# Mutating a minibinder against a Methylobacteriaceae protein

The target was the predicted pPIWI-associating nuclease group 2 domain-containing protein from Methylobacteriaceae, or possibly one domain of it.

Target sequence: MSNPDAPNPDAAAVLRAVAAAVRDIDVSETEAWDDLDALSSNTHVDAVEVFADEIKLRADGFEGLVNVHCTLNYGNDKDGLTLSETFPGRFEGTLSPEGPIIRRLTVDTSGFYA

Starting binder: GPIIEVDEDKNTITLYYPVKHSKPSSSITVAGKTYTLDDLTEKVTIDGVDYYRIEEKLKDDGKDSKYLVKYLEKLSTLSGNPVRYRPALN

Structure prediction before any mutation:
């Protein structure tokens, strides 16, 4: 059966490509970084967990949800602290002939302040 | 959010970690000692919020604890830093 919105190839393949691109994003180059960098003296992003079943494809792009897993560092490695924290986030982007382009990544760090 | 205290007299650092932040995968290191969720046994309530309390002796005897205090005090005054530093209560 033809899909009226998609003379395109397999939607599952597009979703896998989007998820892969989001997992590999350099978070430090995104809008999310301002919020994450503020949380500690040396914030590391350990992983970007993509909820593949929450990715929504649109005519001109995509959007979805992530958990951003971080290590927060306070002080030195001998007498300081580290915290393992996870923050919910959102991404959106566009599809191009060269693959998905992530346009925006944001995180919600408000729970850490509560 | 989390609260960090340093007691220069006892040479200790204390983390108050909100219970609401904990997850099965939580990992916390305080002064070189790593805690998982199952390791967290002491709880306190501060202003209606429940925390795990983790106290450890500082590894650098005495002379480095005041540098750590100055570092944490400076960090706590930076705009937008969510972690509260305070001197330990006696």
């Amino acid at each position: 059966m033809s899909n009226p919105d998609a003379p395109n190839p397999d939607a599952a393949a597009v979703l896998r490509a989007v998820a892969a691109a989001v997992r590999d994003i350099d978070v430090s180059e995104t809008e999310a970084w301002d919020d994450l960098d503020a949380l500690s003296s040396n914030t590391h992003v350990d992983a970007v967990e993509v909820f593949a079943d929450e990715i929504k494809l649109r005519a001109d792009g995509f959007e979805g949800l992530v958990n951003v897993h971080c290590t927060l560092n306070y002080g030195n490695d001998k007498d300081g602290l580290t915290l393992s924290e996870t923050f919910p986030g959102r991404f959106e982007g566009t599809l191009s002939p060269e693959g998905p382009i992530i346009r925006r990544l944001t995180v919600d760090t408000s729970g850490f302040y509560a | 959010g989390p609260i960090i205290e340093v007691d220069e007299d006892k040479n200790t650092i204390t983390l108050y970690y909100p219970v609401k932040h904990s997850k099965p995968s939580s990992s916390i290191t305080v002064a070189g000692k790593t805690y998982t969720l199952d390791d967290l046994t002491e709880k306190v309530t501060i202003d209606g919020v429940d925390y795990y309390r983790i106290e450890e002796k500082l590894k650098d005897d005495g002379k480095d604890s005041k540098y750590l205090v100055k570092y944490l005090e400076k960090l706590s005054t930076l705009s937008g830093n969510p972690v509260r530093y305070r001197p330990a209560l006696n």

All structures and binding outcomes here were predicted by computation, not measured.

## Design 1: I13T, L15F, K59V, L68F

With I13T, L15F, K59V and L68F, the modelled interface deteriorated sharply, and the starting binder remained the parent, the design on which mutations were built. Its Ile13 and Leu15 had rested against target Leu81, while its Lys59 and Leu68 met the target's Lys78–Asp79 loop. The variant could not be placed reliably, leaving the cause unresolved.

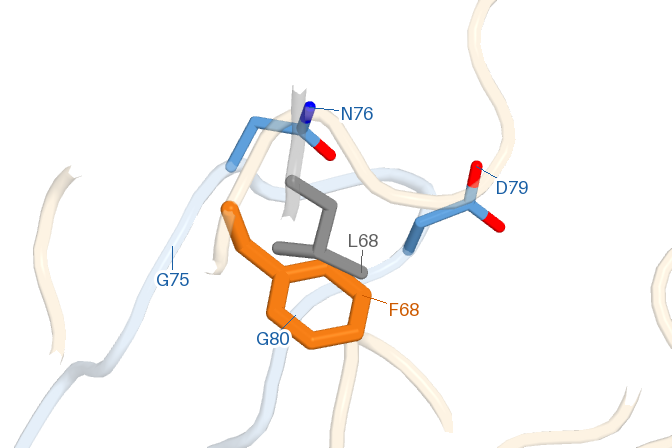
L68F overlaid on the parent's pose, with the old side chain gray, the new one orange, and target Gly75, Asn76, Asp79 and Gly80 blue. Each close-up shows one of several predicted models, with close polar atoms joined by dashes; some don't hold up in repeat predictions, and the text doesn't count them.

## Design 2: Y17R

Y17R alone caused a large deterioration and was discarded. On the binder's second strand, Tyr17 had lain against target Leu83 and Glu85 and hydrogen-bonded to the latter. Arginine formed a salt bridge with that glutamate and bonded to the backbone of target Ser84, but these polar links apparently could not replace the ring's packing.

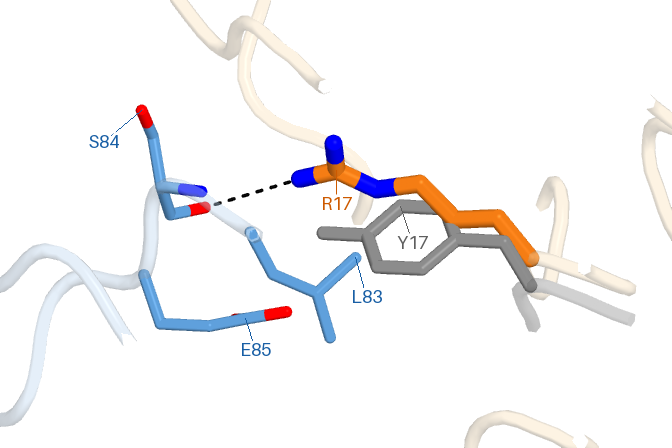
Y17R beside target Leu83, Ser84 and Glu85.

## Design 3: I13V, K23A, I28K, L58H

Combining I13V, K23A, I28K and L58H made the modelled interface much worse, so the parent stayed. Binder Ile13, Ile28 and Leu58 had contacted target Leu81, Leu83 and Asp79, respectively. A charged lysine facing leucine may have been costly, but the variant's placement was too uncertain to tell.

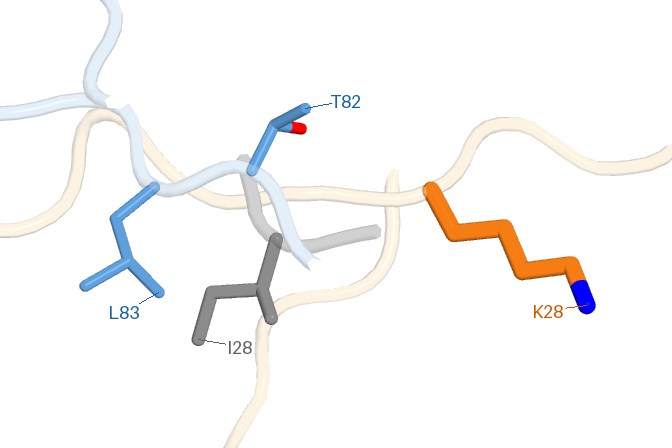
I28K overlaid on the parent's pose, near target Thr82 and Leu83.

## Design 4: D64S

The mutation D64S improved the modelled interface greatly and was carried forward. Asp64, in a binder loop, had made no lasting contact, whereas serine hydrogen-bonded to target Asn76 and nestled against target Asp79. Removing a negative charge probably eased the approach to this acidic target loop.

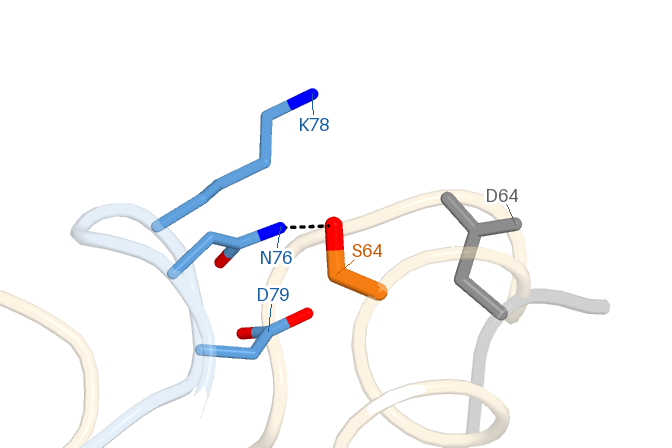
D64S near target Asn76, Lys78 and Asp79, with the old binder overlaid on the new pose.

## Design 5: L15M, I28L, V30A, L68R

Adding L15M, I28L, V30A and L68R to the new parent brought a severe deterioration, and none was kept. Binder Leu15, Ile28 and Val30 had covered target Leu81 and Leu83, and binder Leu68 had met target Tyr74 and Gly75. Disturbed nonpolar packing was a plausible cause, though no dependable arrangement emerged to confirm it.

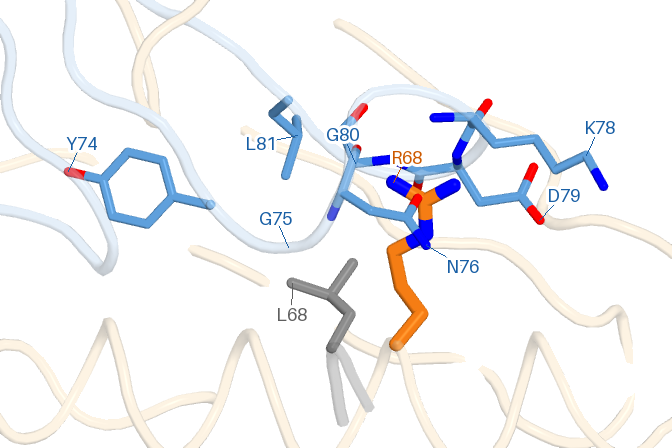
L68R overlaid on the parent's pose, near target Tyr74, Gly75 and Asp79.

## Design 6: H21S, S25Q, T29S, Y71R

The modelled interface deteriorated greatly under H21S, S25Q, T29S and Y71R, which were dropped. The binder shifted. Its Ser21 lost histidine's contacts with target Gly111 and Phe112, its Ser29 kept only backbone pairing with target Thr82, and its Arg71 lost tyrosine's bonds to target Ser40 and Ser41. Any of these losses could have contributed.

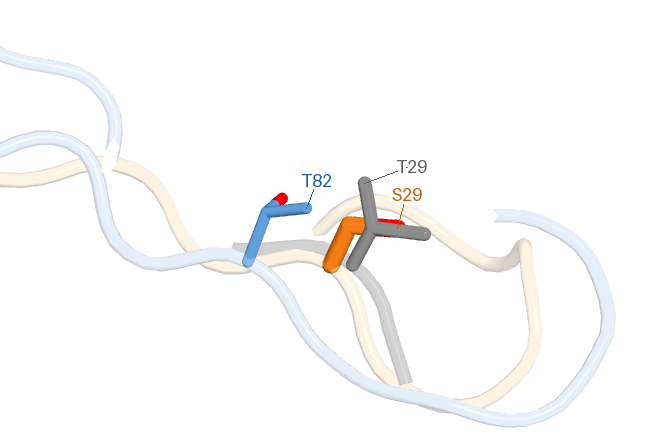
T29S opposite target Thr82.

## Design 7: V83I

V83I worsened the modelled interface and was set aside. Binder Val83 had touched both Tyr74 and Phe112 of the target, but isoleucine retained only the tyrosine. The extra methyl group seemed to fit less well between these aromatic residues.

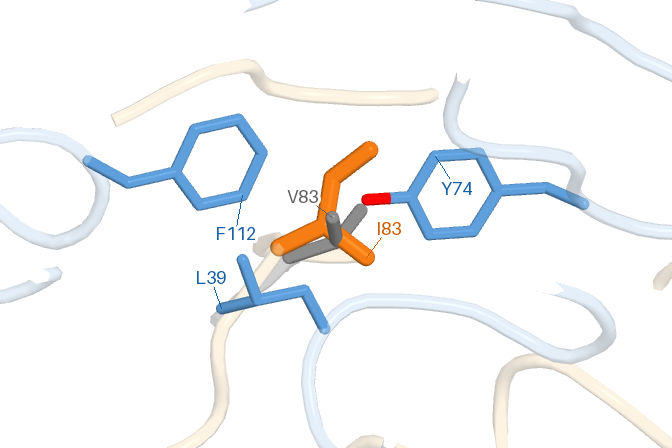
V83I among target Leu39, Tyr74 and Phe112.

## Design 8: G1A, K20R, V30F, A31N

A large deterioration followed G1A, K20R, V30F and A31N, leaving the parent in place. Binder Ala1 lost glycine's backbone bond to target Tyr113, and binder Arg20 let go of target Ala114. The binder's Phe30 and Asn31 preserved existing contacts, but neighboring hydrogen bonds to target Thr82 and Ser84 disappeared. No single mutation could be blamed.

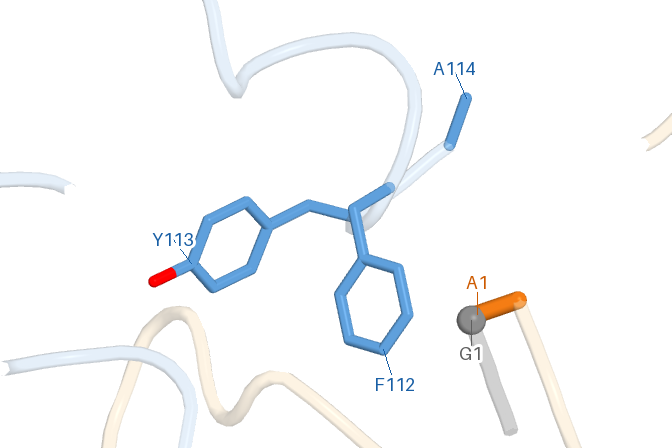
G1A beside target Phe112, Tyr113 and Ala114.

## Design 9: G1W, T29L, V30S, D60K

Together, G1W, T29L, V30S and D60K gave a far poorer modelled interface and were rejected. Binder Gly1 had paired with the target's C-terminal backbone, and binder Thr29 and Val30 had engaged target Thr82 and Leu81. Replacing binder Asp60 removed a like charge near target Asp79, but without a trustworthy complex, any local benefit remained unknown.

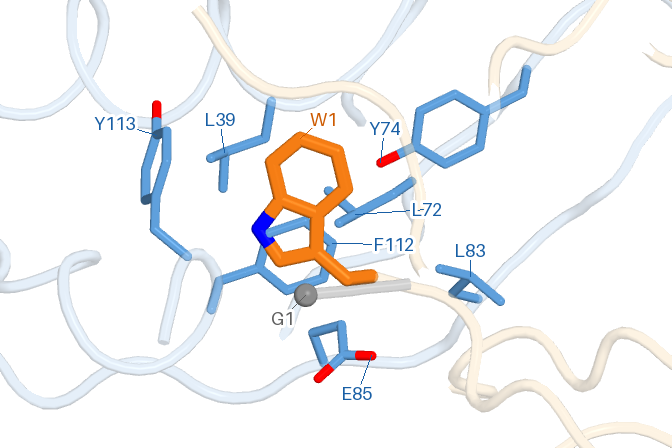
G1W overlaid on the parent's pose, near target Leu39, Tyr74, Phe112 and Tyr113.

## Design 10: P82I

With P82I the modelled interface deteriorated, so proline stayed. Binder Pro82 had sat against a hydrophobic cluster of target Leu39, Phe112 and Tyr113. Isoleucine made no persistent contact, and neighboring binder Val83 also lost its packing, suggesting that proline's rigid ring shaped this loop.

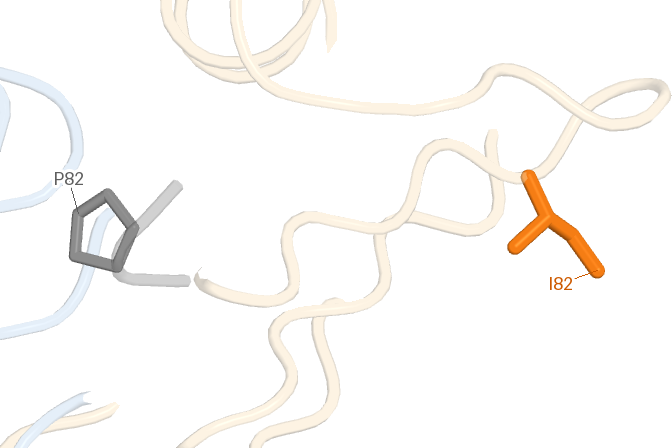
P82I, with the old binder overlaid on the new pose and no target residue close enough to draw.

## Design 11: Y71F

Y71F led to a deterioration and was not retained. On the binder's helix, phenylalanine still leaned on target Ser41 but lacked tyrosine's hydrogen bonds to the backbone of target Ser40 and Ser41. The hydroxyl appeared to matter more than a new salt bridge between binder Asp60 and target Lys78.

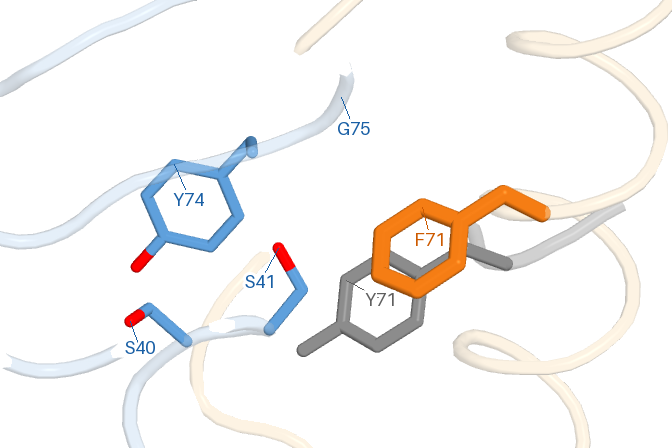
Y71F near target Ser40, Ser41, Tyr74 and Gly75.

## Design 12: G1W

On its own, G1W made the modelled interface deteriorate sharply, and glycine remained. Tryptophan still hydrogen-bonded to target Tyr113 and Ala114 and added packing, so local contacts explained little. Farther away, binder Ser64 lost its bond to target Asn76, perhaps because the bulky terminus altered the binder's seating.

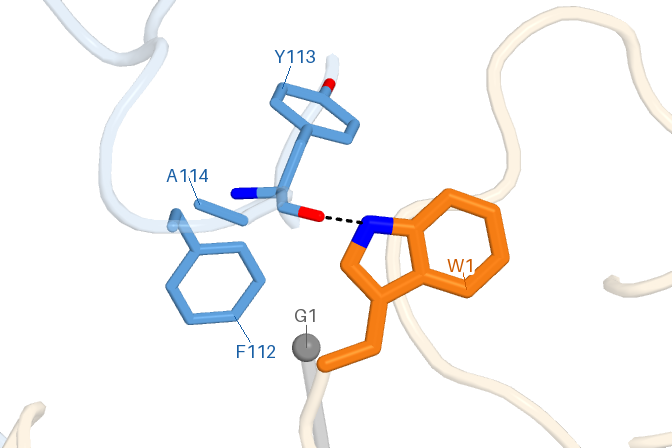
G1W beside target Phe112, Tyr113 and Ala114.

## Design 13: I28V

I28V produced a large deterioration and was abandoned. Valine still touched target Leu83, but binder Ser27 lost a hydrogen bond to target Ser84, and binder Thr29 lost packing against target Thr82. The shorter side chain may have unsettled the paired strands, although these modest changes hardly explained so large an effect.

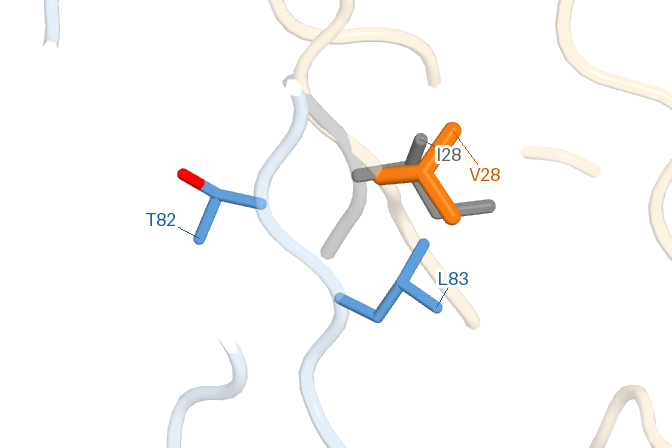
I28V opposite target Thr82 and Leu83.

## Design 14: S25N, V30L, Y67E, Y71Q

With S25N, V30L, Y67E and Y71Q, the modelled interface improved, and this design became the parent. Binder Gln71 replaced tyrosine's bonds with hydrogen bonds to target Ser41 and the backbone of target Gly75. The binder's Asn25 and Leu30 only grazed the target, and its Glu67 made no stable contact. Elsewhere, binder Lys23 and Leu72 gained packing against target Thr86 and Tyr74. Glutamine's bridging amide may have helped, but its effect was not isolated.

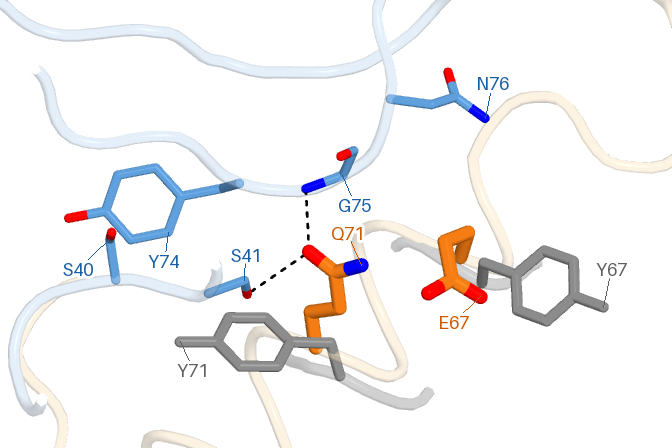
Y71Q and Y67E near target Ser40, Ser41, Tyr74, Gly75 and Asn76.

## Design 15: L30F, K59A, N81P, P82V

The set L30F, K59A, N81P and P82V severely worsened the modelled interface and was discarded. Binder Phe30 and Pro81 settled against target Leu81 and Tyr74, respectively. However, binder Ala59 released target Lys78 and Asp79, and binder Val82 left the cluster around target Phe112. These losses presumably outweighed the gains.

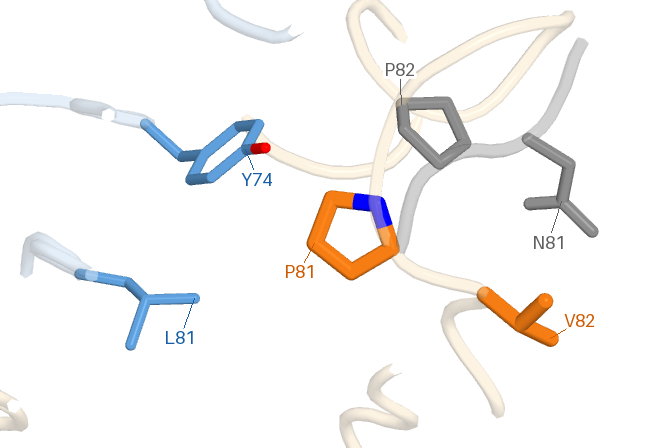
P82V and N81P near target Tyr74 and Leu81, with the old binder overlaid on the new pose.

## Design 16: L68A

After L68A the modelled interface deteriorated greatly, so leucine was kept. Binder Leu68 had reached from the helix to target Tyr74 and Gly75, whereas alanine met only the tyrosine. It probably left the space beside the target loop underfilled.

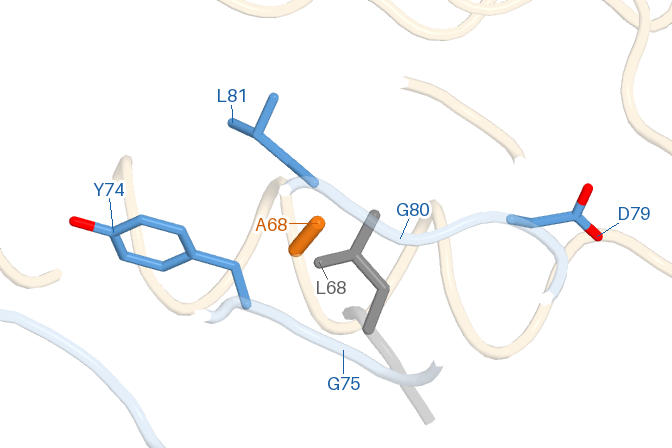
L68A near target Tyr74, Gly75 and Leu81.

## Design 17: K20R

K20R alone gave a poorer modelled interface and was dropped. Arginine preserved lysine's packing against target Ala114 and added a hydrogen bond to its backbone, while binder Lys59 lost contact with target Lys78. The contacts offered no clear explanation.

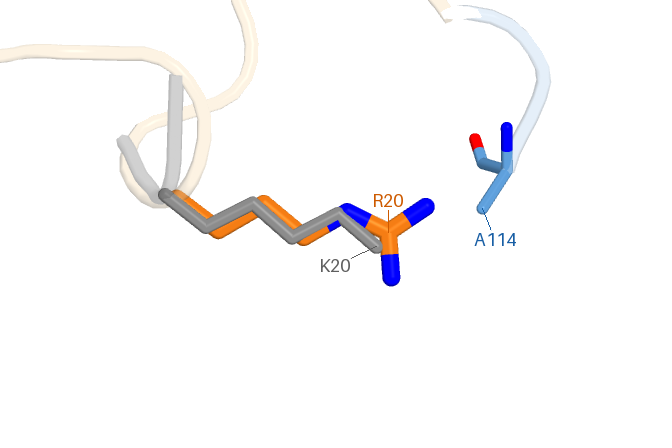
K20R beside target Ala114.

## Design 18: A31R

A31R brought a steep deterioration, and the parent stood. Arginine kept alanine's backbone pairing with target Gly80 and added a salt bridge to target Asp79. Binder Leu58 and Lys59, however, lost contacts with that same loop, suggesting that the long side chain competed with existing partners.

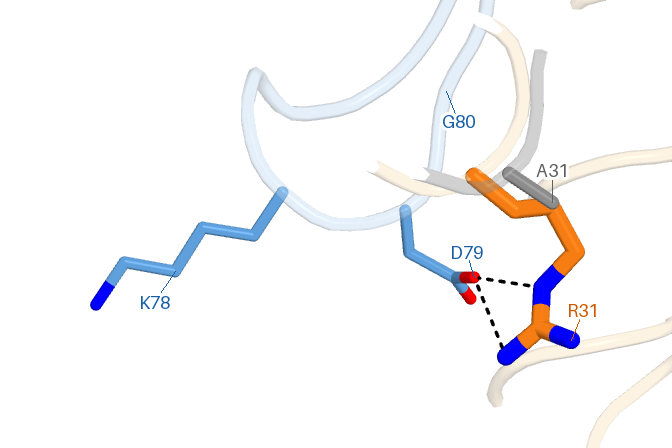
A31R near target Lys78, Asp79 and Gly80.

## Design 19: L68F

The modelled interface deteriorated with L68F, which was not adopted. Phenylalanine maintained leucine's contacts with target Tyr74 and Gly75 and also reached target Gly80 and Leu81. The added contacts did not explain the outcome, though a rigid ring may have suited this space less well.

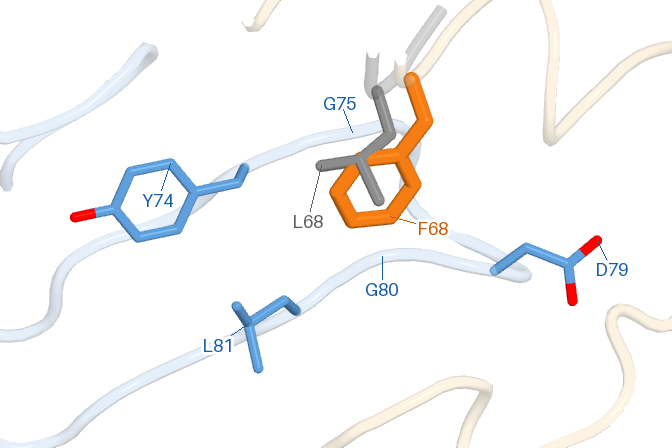
L68F among target Tyr74, Gly75, Asp79, Gly80 and Leu81.

## The resulting binder

Design 14 was the best overall. It carried S25N, V30L, D64S, Y67E and Y71Q, and its confidently modelled interface was greatly improved over the start.

Final sequence: GPIIEVDEDKNTITLYYPVKHSKPNSSITLAGKTYTLDDLTEKVTIDGVDYYRIEEKLKDDGKSSKELVKQLEKLSTLSGNPVRYRPALN

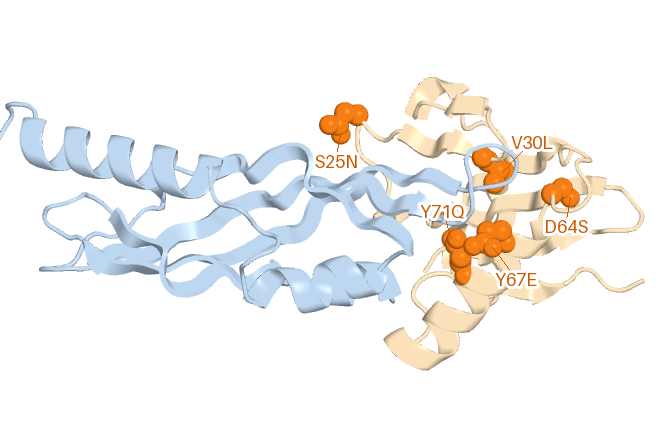
The final complex, with the target pale blue, the binder pale orange and the mutated side chains as orange spheres.

## What this target wants

The predictions favored backbone pairing of binder Ser27, Thr29 and Ala31 with target Ser84, Thr82 and Gly80, while binder Leu15, Tyr17 and Ile28 covered target Leu81 and Leu83. Around the target's C-terminal aromatic residues, they favored a binder with tiny Gly1, rigid Pro82 and compact Val83.

Near the target's acidic loop, the preferred binder residues were a small, neutral serine at 64, the only isolated gain, and a medium-sized aliphatic leucine at 68. Binder position 71 appeared to suit an uncharged side chain able to hydrogen-bond to target Ser41.

The predictions disfavored trimming binder positions 28 and 68, enlarging 1, 68 or 83, and placing arginine at 17, 20 or 31. New salt bridges did not pay when established packing was lost.